# Side-chain replacements in a minibinder against dethiobiotin synthase

A tryptophan on a β-strand formed the landmark of this site on dethiobiotin synthase from Enterobacterales. The site also took in a largely nonpolar helix face and the N-terminus.

Target sequence: MLTRVFVTGTDTAVGKTVVSRALLQALSQNGRTAVGYKPVATESKETPDGLRNQDALILQASSSIEVDYQEVNPYPLAGDVIHACSDTLINYNKMTEGLQLLSTKADTVVVEGCGGWKVMMNDQRFYSDWVIQEQLPVIWWSELN

Starting 67-residue minibinder: EVSVAIVPALDDGGAIIFIMEAGPAAEKVEKKLKKIAEENPNLELISHEFELKGKKKALFLLTKKKQ

Computed backbone of the complex, before any changes:
Amino acid sequence: MLTRVFVTGTDTAVGKTVVSRALLQALSQNGRTAVGYKPVATESKETPDGLRNQDALILQASSSIEVDYQEVNPYPLAGDVIHACSDTLINYNKMTEGLQLLSTKADTVVVEGCGGWKVMMNDQRFYSDWVIQEQLPVIWWSELN
Amino acid sequence: EVSVAIVPALDDGGAIIFIMEAGPAAEKVEKKLKKIAEENPNLELISHEFELKGKKKALFLLTKKKQ
């Protein structure tokens, strides 16, 4: 049974989120519990509850079990670029712990990527390094026009 | 015309996922995937339709059954 999947691509974030939502809906309609996970998100907006990313909110709402925003998105970033030398330190162990927690709650975790496959997370690692470390099956989505 | 997503099987929980424009070509793909699921009792086919940029898309997930 598919337990975890990573959604990425070279096109806009809207396409990844629409595909991720479609997968969550398909799984739910077939009697499986499914949750979205967007561990790192750029272009997050200030709200009374803290930073919120629009794609992560869609994933939260599309999950077939109730999950907290922070369980869906532990790293909401306000900027449009992940900075390796910023005060924000992205911890791969925290991303893994969040994935494992959601895996205990649902049959399938749909993980949505941030940016492209080779987006820099810090001085030493790409997002793809984490995906490989966790051995996630990958959906590479691209809109061919 | 056709958007394709391929999921490599990295463990025993692997799956085959197709995403393409809905219509006659997608119906042909679905029939082939249904035959595969019929011939392999441990597999199931999940089909779903959605909209992206005003176009109707088909999603097919061929995966091992929930145990």

All structures and outcomes came from computational prediction, and none was confirmed by experiment. Each step made three replacements in the baseline, the best binder so far.

## Step 1: L52F, T63K, K64V

Binder Leu52 rested against target Val18 and Trp141, while Thr63 and Lys64 hydrogen-bonded to the target backbone at Leu2 and Arg32, respectively. The modelled interface deteriorated. No reliable pose emerged, so crowding by the phenyl ring was only one possible cause.

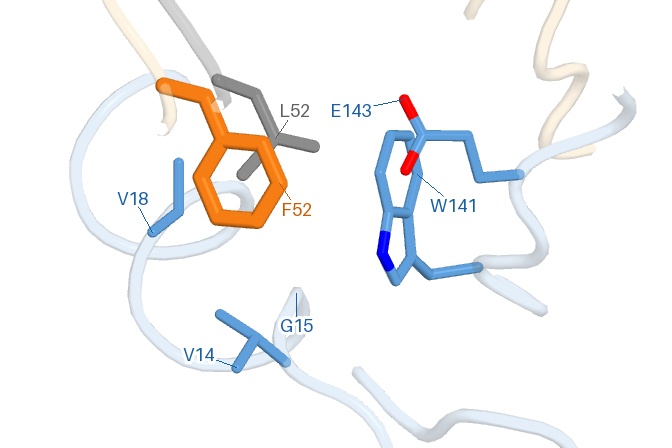
L52F near target Val18 and Trp141, with the old side chain gray, the new one orange and target residues blue. The close-ups each come from a single predicted structure, whose polar contacts are dashed; some don't hold up in repeat predictions, and the text doesn't count them.

## Step 2: V2H, G13D, T63Q

Binder Val2 had no steady partner, Gly13 grazed the target's N-terminus, and Thr63 bonded to target Leu2. Computed binding was essentially unchanged. His2 reached target Leu144, and Gln63 kept the backbone bond while meeting target Met1, suggesting that another polar side chain could serve there.

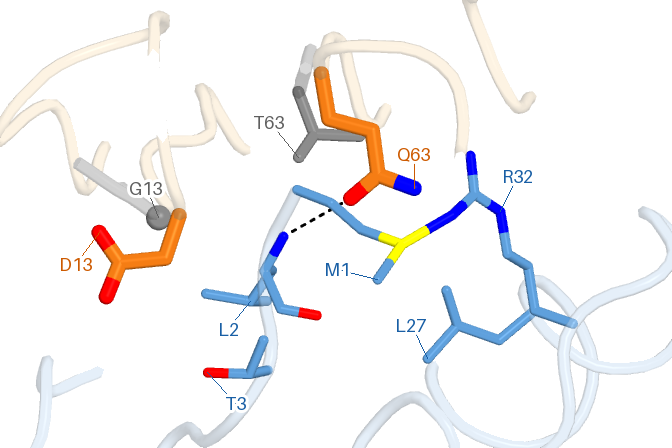
T63Q and G13D near target Met1, Leu2 and Thr3.

## Step 3: P8A, K32R, T63I

Binder Pro8 skimmed target Pro137 and Val138, Lys32 made no lasting contact, and Thr63 bonded to target Leu2. These replacements were predicted to destabilize the complex. The variant could not be placed reliably, perhaps because isoleucine's side chain cannot hydrogen-bond.

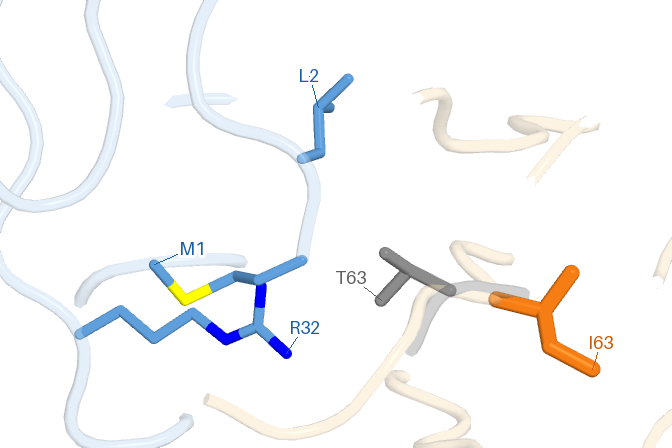
T63I, overlaid on the baseline pose, near target Met1, Leu2 and Arg32.

## Step 4: I17F, E44D, K65S

Binder Ile17 lay against target Ile139, Glu44 formed a salt bridge with target Arg32, and Lys65 brushed target Met1 and Arg32. Predicted binding held level. Phe17 added target Leu23 and Asp44 kept the bridge, although Ala15 lost target Leu2. Conserving hydrophobicity at 17 and charge at 44 probably explained the tolerance.

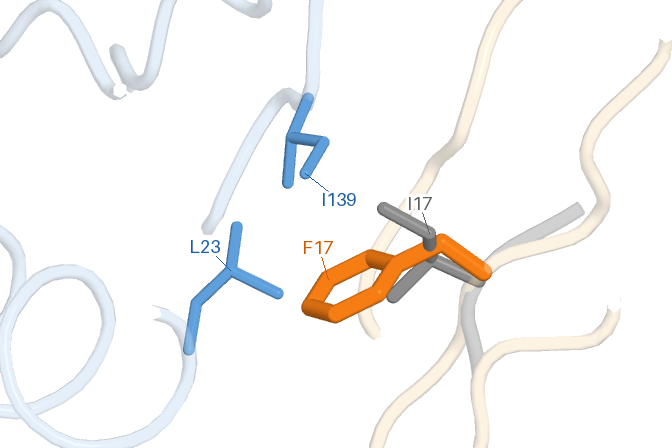
I17F beside target Leu23 and Ile139.

## Step 5: I46N, F50Q, L52Y

Along the binder's third strand, Ile46 covered target Ala26 and Asn30, Phe50 covered Val18 and Ala22, and Leu52 covered Val18 and Trp141. Computed binding went down. The pose was uncertain, but two polar amides plausibly suited the nonpolar helix face poorly.

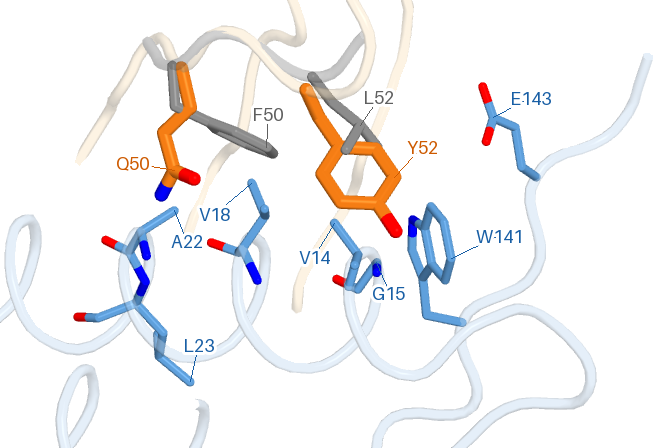
L52Y and F50Q, overlaid on the baseline pose, near target Val18, Ala22 and Trp141.

## Step 6: S3D, I6S, G13D

These binder loop residues only grazed the target: Ser3 at Trp141 and Ser142, Ile6 at Val138, and Gly13 at the N-terminus. The modelled interface neither improved nor deteriorated. Contacts stayed marginal, as expected of peripheral positions.

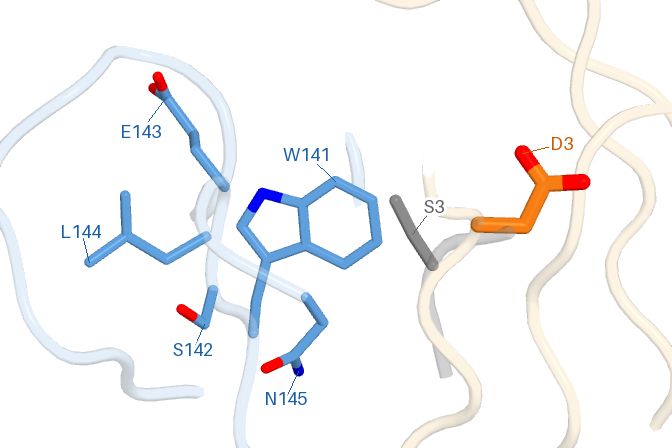
S3D beside target Trp141 through Asn145.

## Step 7: V7L, A15Y, K66D

Binder Val7 touched target Pro137, Ala15 touched Leu2, and Lys66 met Met1 and paired with Asp107. The combination was predicted to diminish binding. Without a dependable pose, repulsion between Asp66 and target Asp107 and crowding by Tyr15 both remained possible.

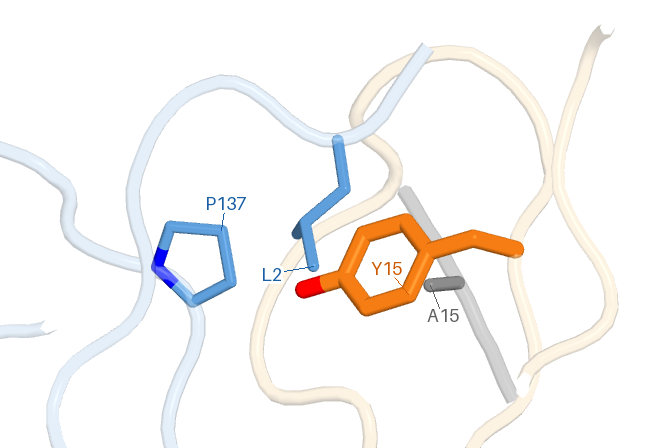
A15Y near target Leu2 and Pro137.

## Step 8: I6Y, E44W, T63E

Binder Ile6 skimmed target Val138, Glu44 paired with Arg32, and Thr63 bonded to Leu2. Computed binding stayed about the same, leaving the starting design as the baseline. Glu63 kept the backbone bond and took over the salt bridge to target Arg32, possibly compensating for Trp44. Binder Lys64 moved its backbone bond to target Met1, and Lys66 lost target Asp107.

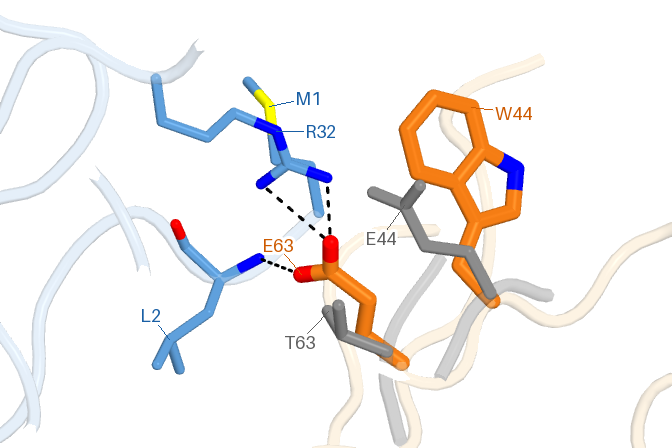
T63E and E44W near target Met1, Leu2 and Arg32.

## Step 9: V4S, V7N, A15N

Binder Val4 lacked a steady partner, while Val7 and Ala15 touched target Pro137 and Leu2, respectively. The modelled interface improved greatly, and this variant became the baseline.

Asn15 hydrogen-bonded to the backbone of target Leu2, and binder Ala9 gained a backbone-to-backbone bond with target Trp140. Ser4 and Asn7 made no lasting contacts, and binder Ala5 and Ile19 lost target Ile139 and Val19. The new bonds may have anchored the binder more precisely, although no single replacement could be credited.

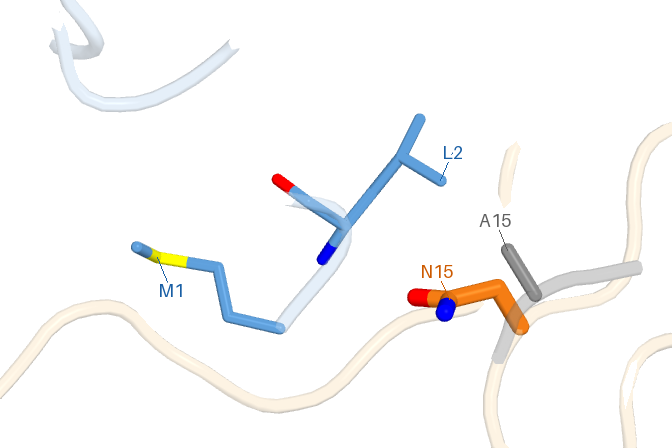
A15N beside target Met1 and Leu2.

## Step 10: H48V, E51V, L59E

Binder His48 lay on the target helix, hydrogen-bonding to Gln25 and Gln29. Glu51 grazed target Val18, and Leu59 covered target Ala22 and Leu23. Computed binding went down sharply, with no trustworthy pose. Losing histidine's bonds and placing a charge against nonpolar residues were both likely penalties.

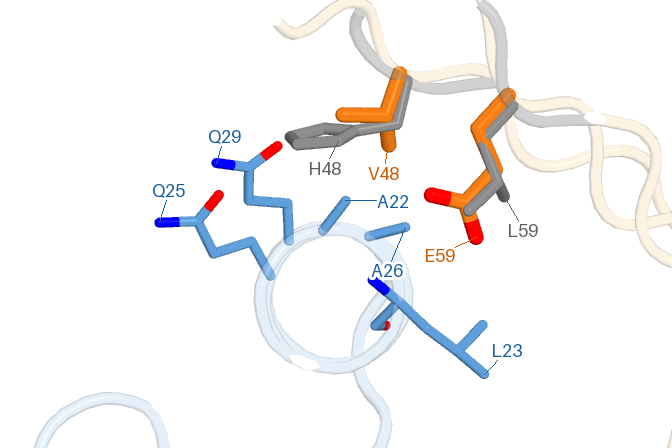
H48V and L59E, overlaid on the baseline pose, near target Ala22, Leu23, Gln25 and Gln29.

## Step 11: N15V, T63Q, K64A

Binder Asn15 and Thr63 bonded to the target backbone at Leu2, and Lys64 at Arg32. The replacements were predicted to destabilize the complex severely, and the pose was unresolved. Because Gln63 had been tolerated earlier, suspicion fell on the loss of Asn15's amide or of Lys64.

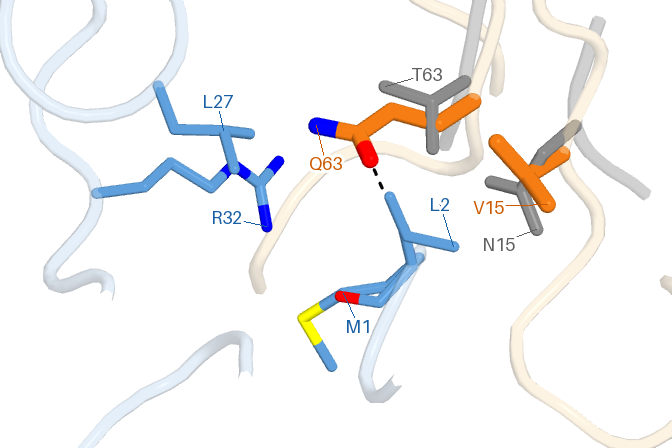
T63Q and N15V near target Met1, Leu2 and Arg32.

## Step 12: F50Y, L61M, K66Q

Binder Phe50 covered target Val18, Val19 and Ala22, Leu61 touched Leu2, and Lys66 engaged Met1 and Asp107. The modelled interface deteriorated markedly, leaving no reliable pose. A buried hydroxyl at 50 or altered packing at 61 may have mattered, since the salt bridge to target Asp107 had been lost without net cost in step 8.

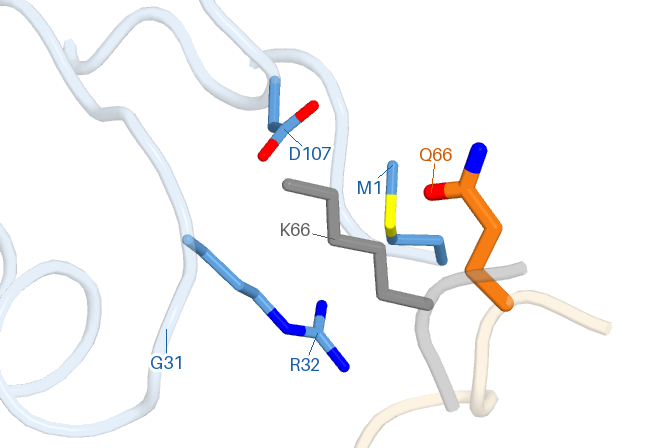
K66Q, overlaid on the baseline pose, near target Met1 and Asp107.

## Step 13: V2N, L52Y, K57M

Binder Val2 had no steady partner, Leu52 touched target Val18 and Trp141, and Lys57 brushed that tryptophan. Predicted binding scarcely moved, and the baseline stood. Tyr52 additionally reached target Gly15 and hydrogen-bonded to Glu143. Binder Ala9 and His48 lost their bonds to target Trp140 and Gln25, however, perhaps cancelling the gain.

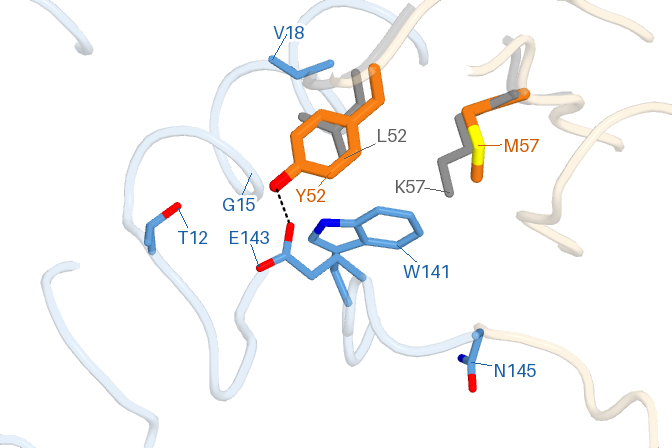
L52Y and K57M near target Gly15, Val18, Trp141 and Glu143.

## Step 14: A9I, H48Q, L52D

Binder Ala9 bonded to target Trp140, His48 bonded to Gln25 and Gln29, and Leu52 rested on Val18 and Trp141. This set was predicted to diminish binding greatly. No pose was dependable, but Asp52 would have brought a negative charge to a nonpolar patch near target Glu143, and the other replacements may have disturbed hydrogen bonds.

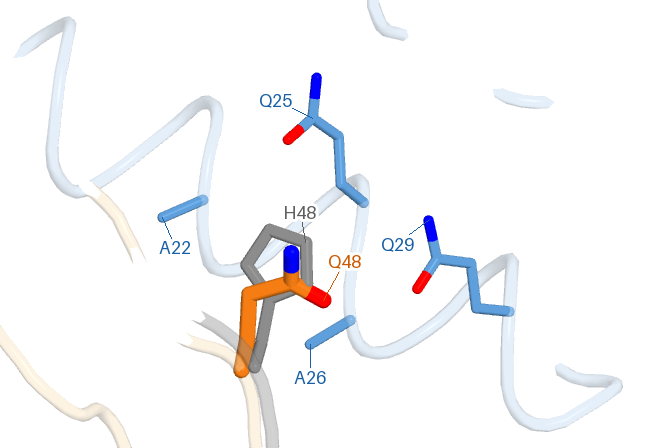
H48Q near target Ala22, Gln25, Ala26 and Gln29.

## Step 15: I17S, L52Y, K65R

Binder Ile17 contacted target Ile139, Leu52 contacted Val18 and Trp141, and Lys65 skimmed Arg32. Computed binding went down steeply, and the binder could not be placed with confidence. With Tyr52 tolerated in step 13, the likeliest cause was lost hydrophobic bulk at 17.

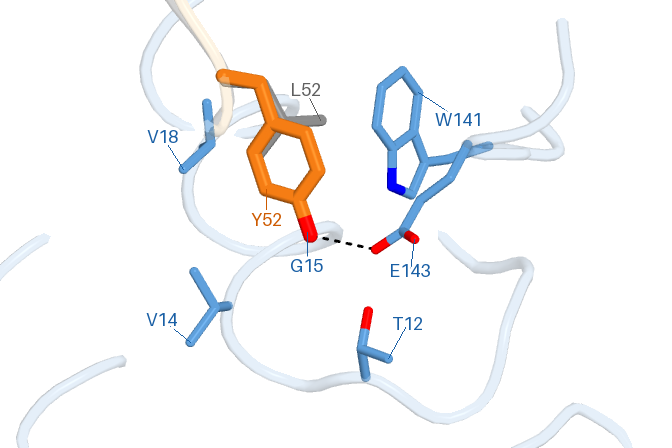
L52Y near target Val14, Val18 and Trp141.

## Step 16: I6D, L43K, L52Y

Binder Ile6 and Leu43 had no lasting target contacts, while Leu52 lay on target Val18 and Trp141. The replacements were predicted to boost binding strongly, and all were carried forward.

Tyr52 spread across target Gly15, Val18, Trp141 and Glu143, whereas Asp6 and Lys43 found no steady partners. Binder His48 again lost its bond to target Gln25, but unlike in step 13, Ala9 kept its bond to Trp140. Broader packing with that bond intact may have helped, although the contacts did not fully explain the gain.

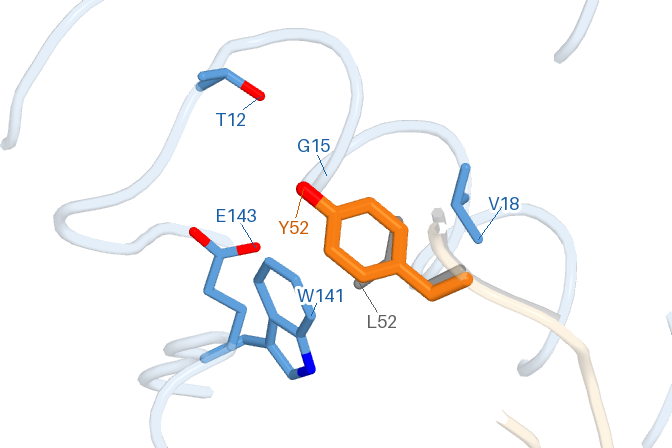
L52Y near target Gly15, Val18, Trp141 and Glu143.

## The design with V4S, I6D, V7N, A15N, L43K and L52Y

The best design combined steps 9 and 16. Its interface was confidently modelled, and its computed binding far exceeded that of the start.

Final sequence: EVSSADNPALDDGGNIIFIMEAGPAAEKVEKKLKKIAEENPNKELISHEFEYKGKKKALFLLTKKKQ

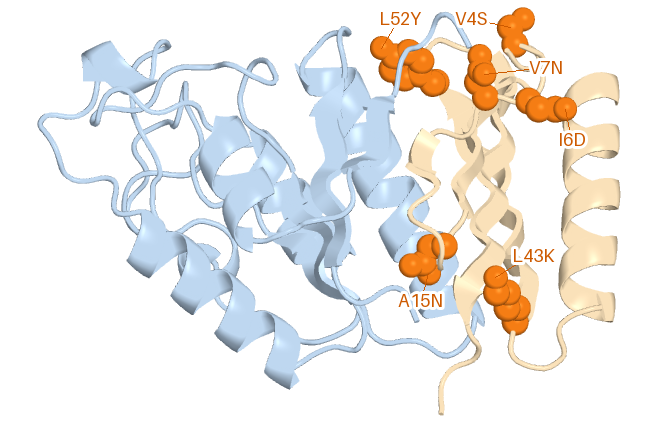
The whole final complex, with the target pale blue, the binder pale orange and the replaced side chains as orange spheres.

The predictions favored a hydrophobic centre: binder Ile46, Phe50 and Leu59 on the target helix, isoleucine or phenylalanine at 17 against target Ile139, and Ile19 against target Trp141. Tyrosine at 52 covered more of the surface around that tryptophan, though its outcome depended on the accompanying replacements.

Around this centre they favored polar anchors: the Ala9 backbone on target Trp140, Asn15 and a hydrogen-bonding side chain at 63 on target Leu2, His48 on target Gln29, and an acidic residue near target Arg32. As far as grouped replacements could show, the changes to avoid were polar or charged groups at binder positions 17, 46, 50 and 59, an acid at 52, and aliphatic side chains in place of the hydrogen-bonding ones at 15, 48 and 63.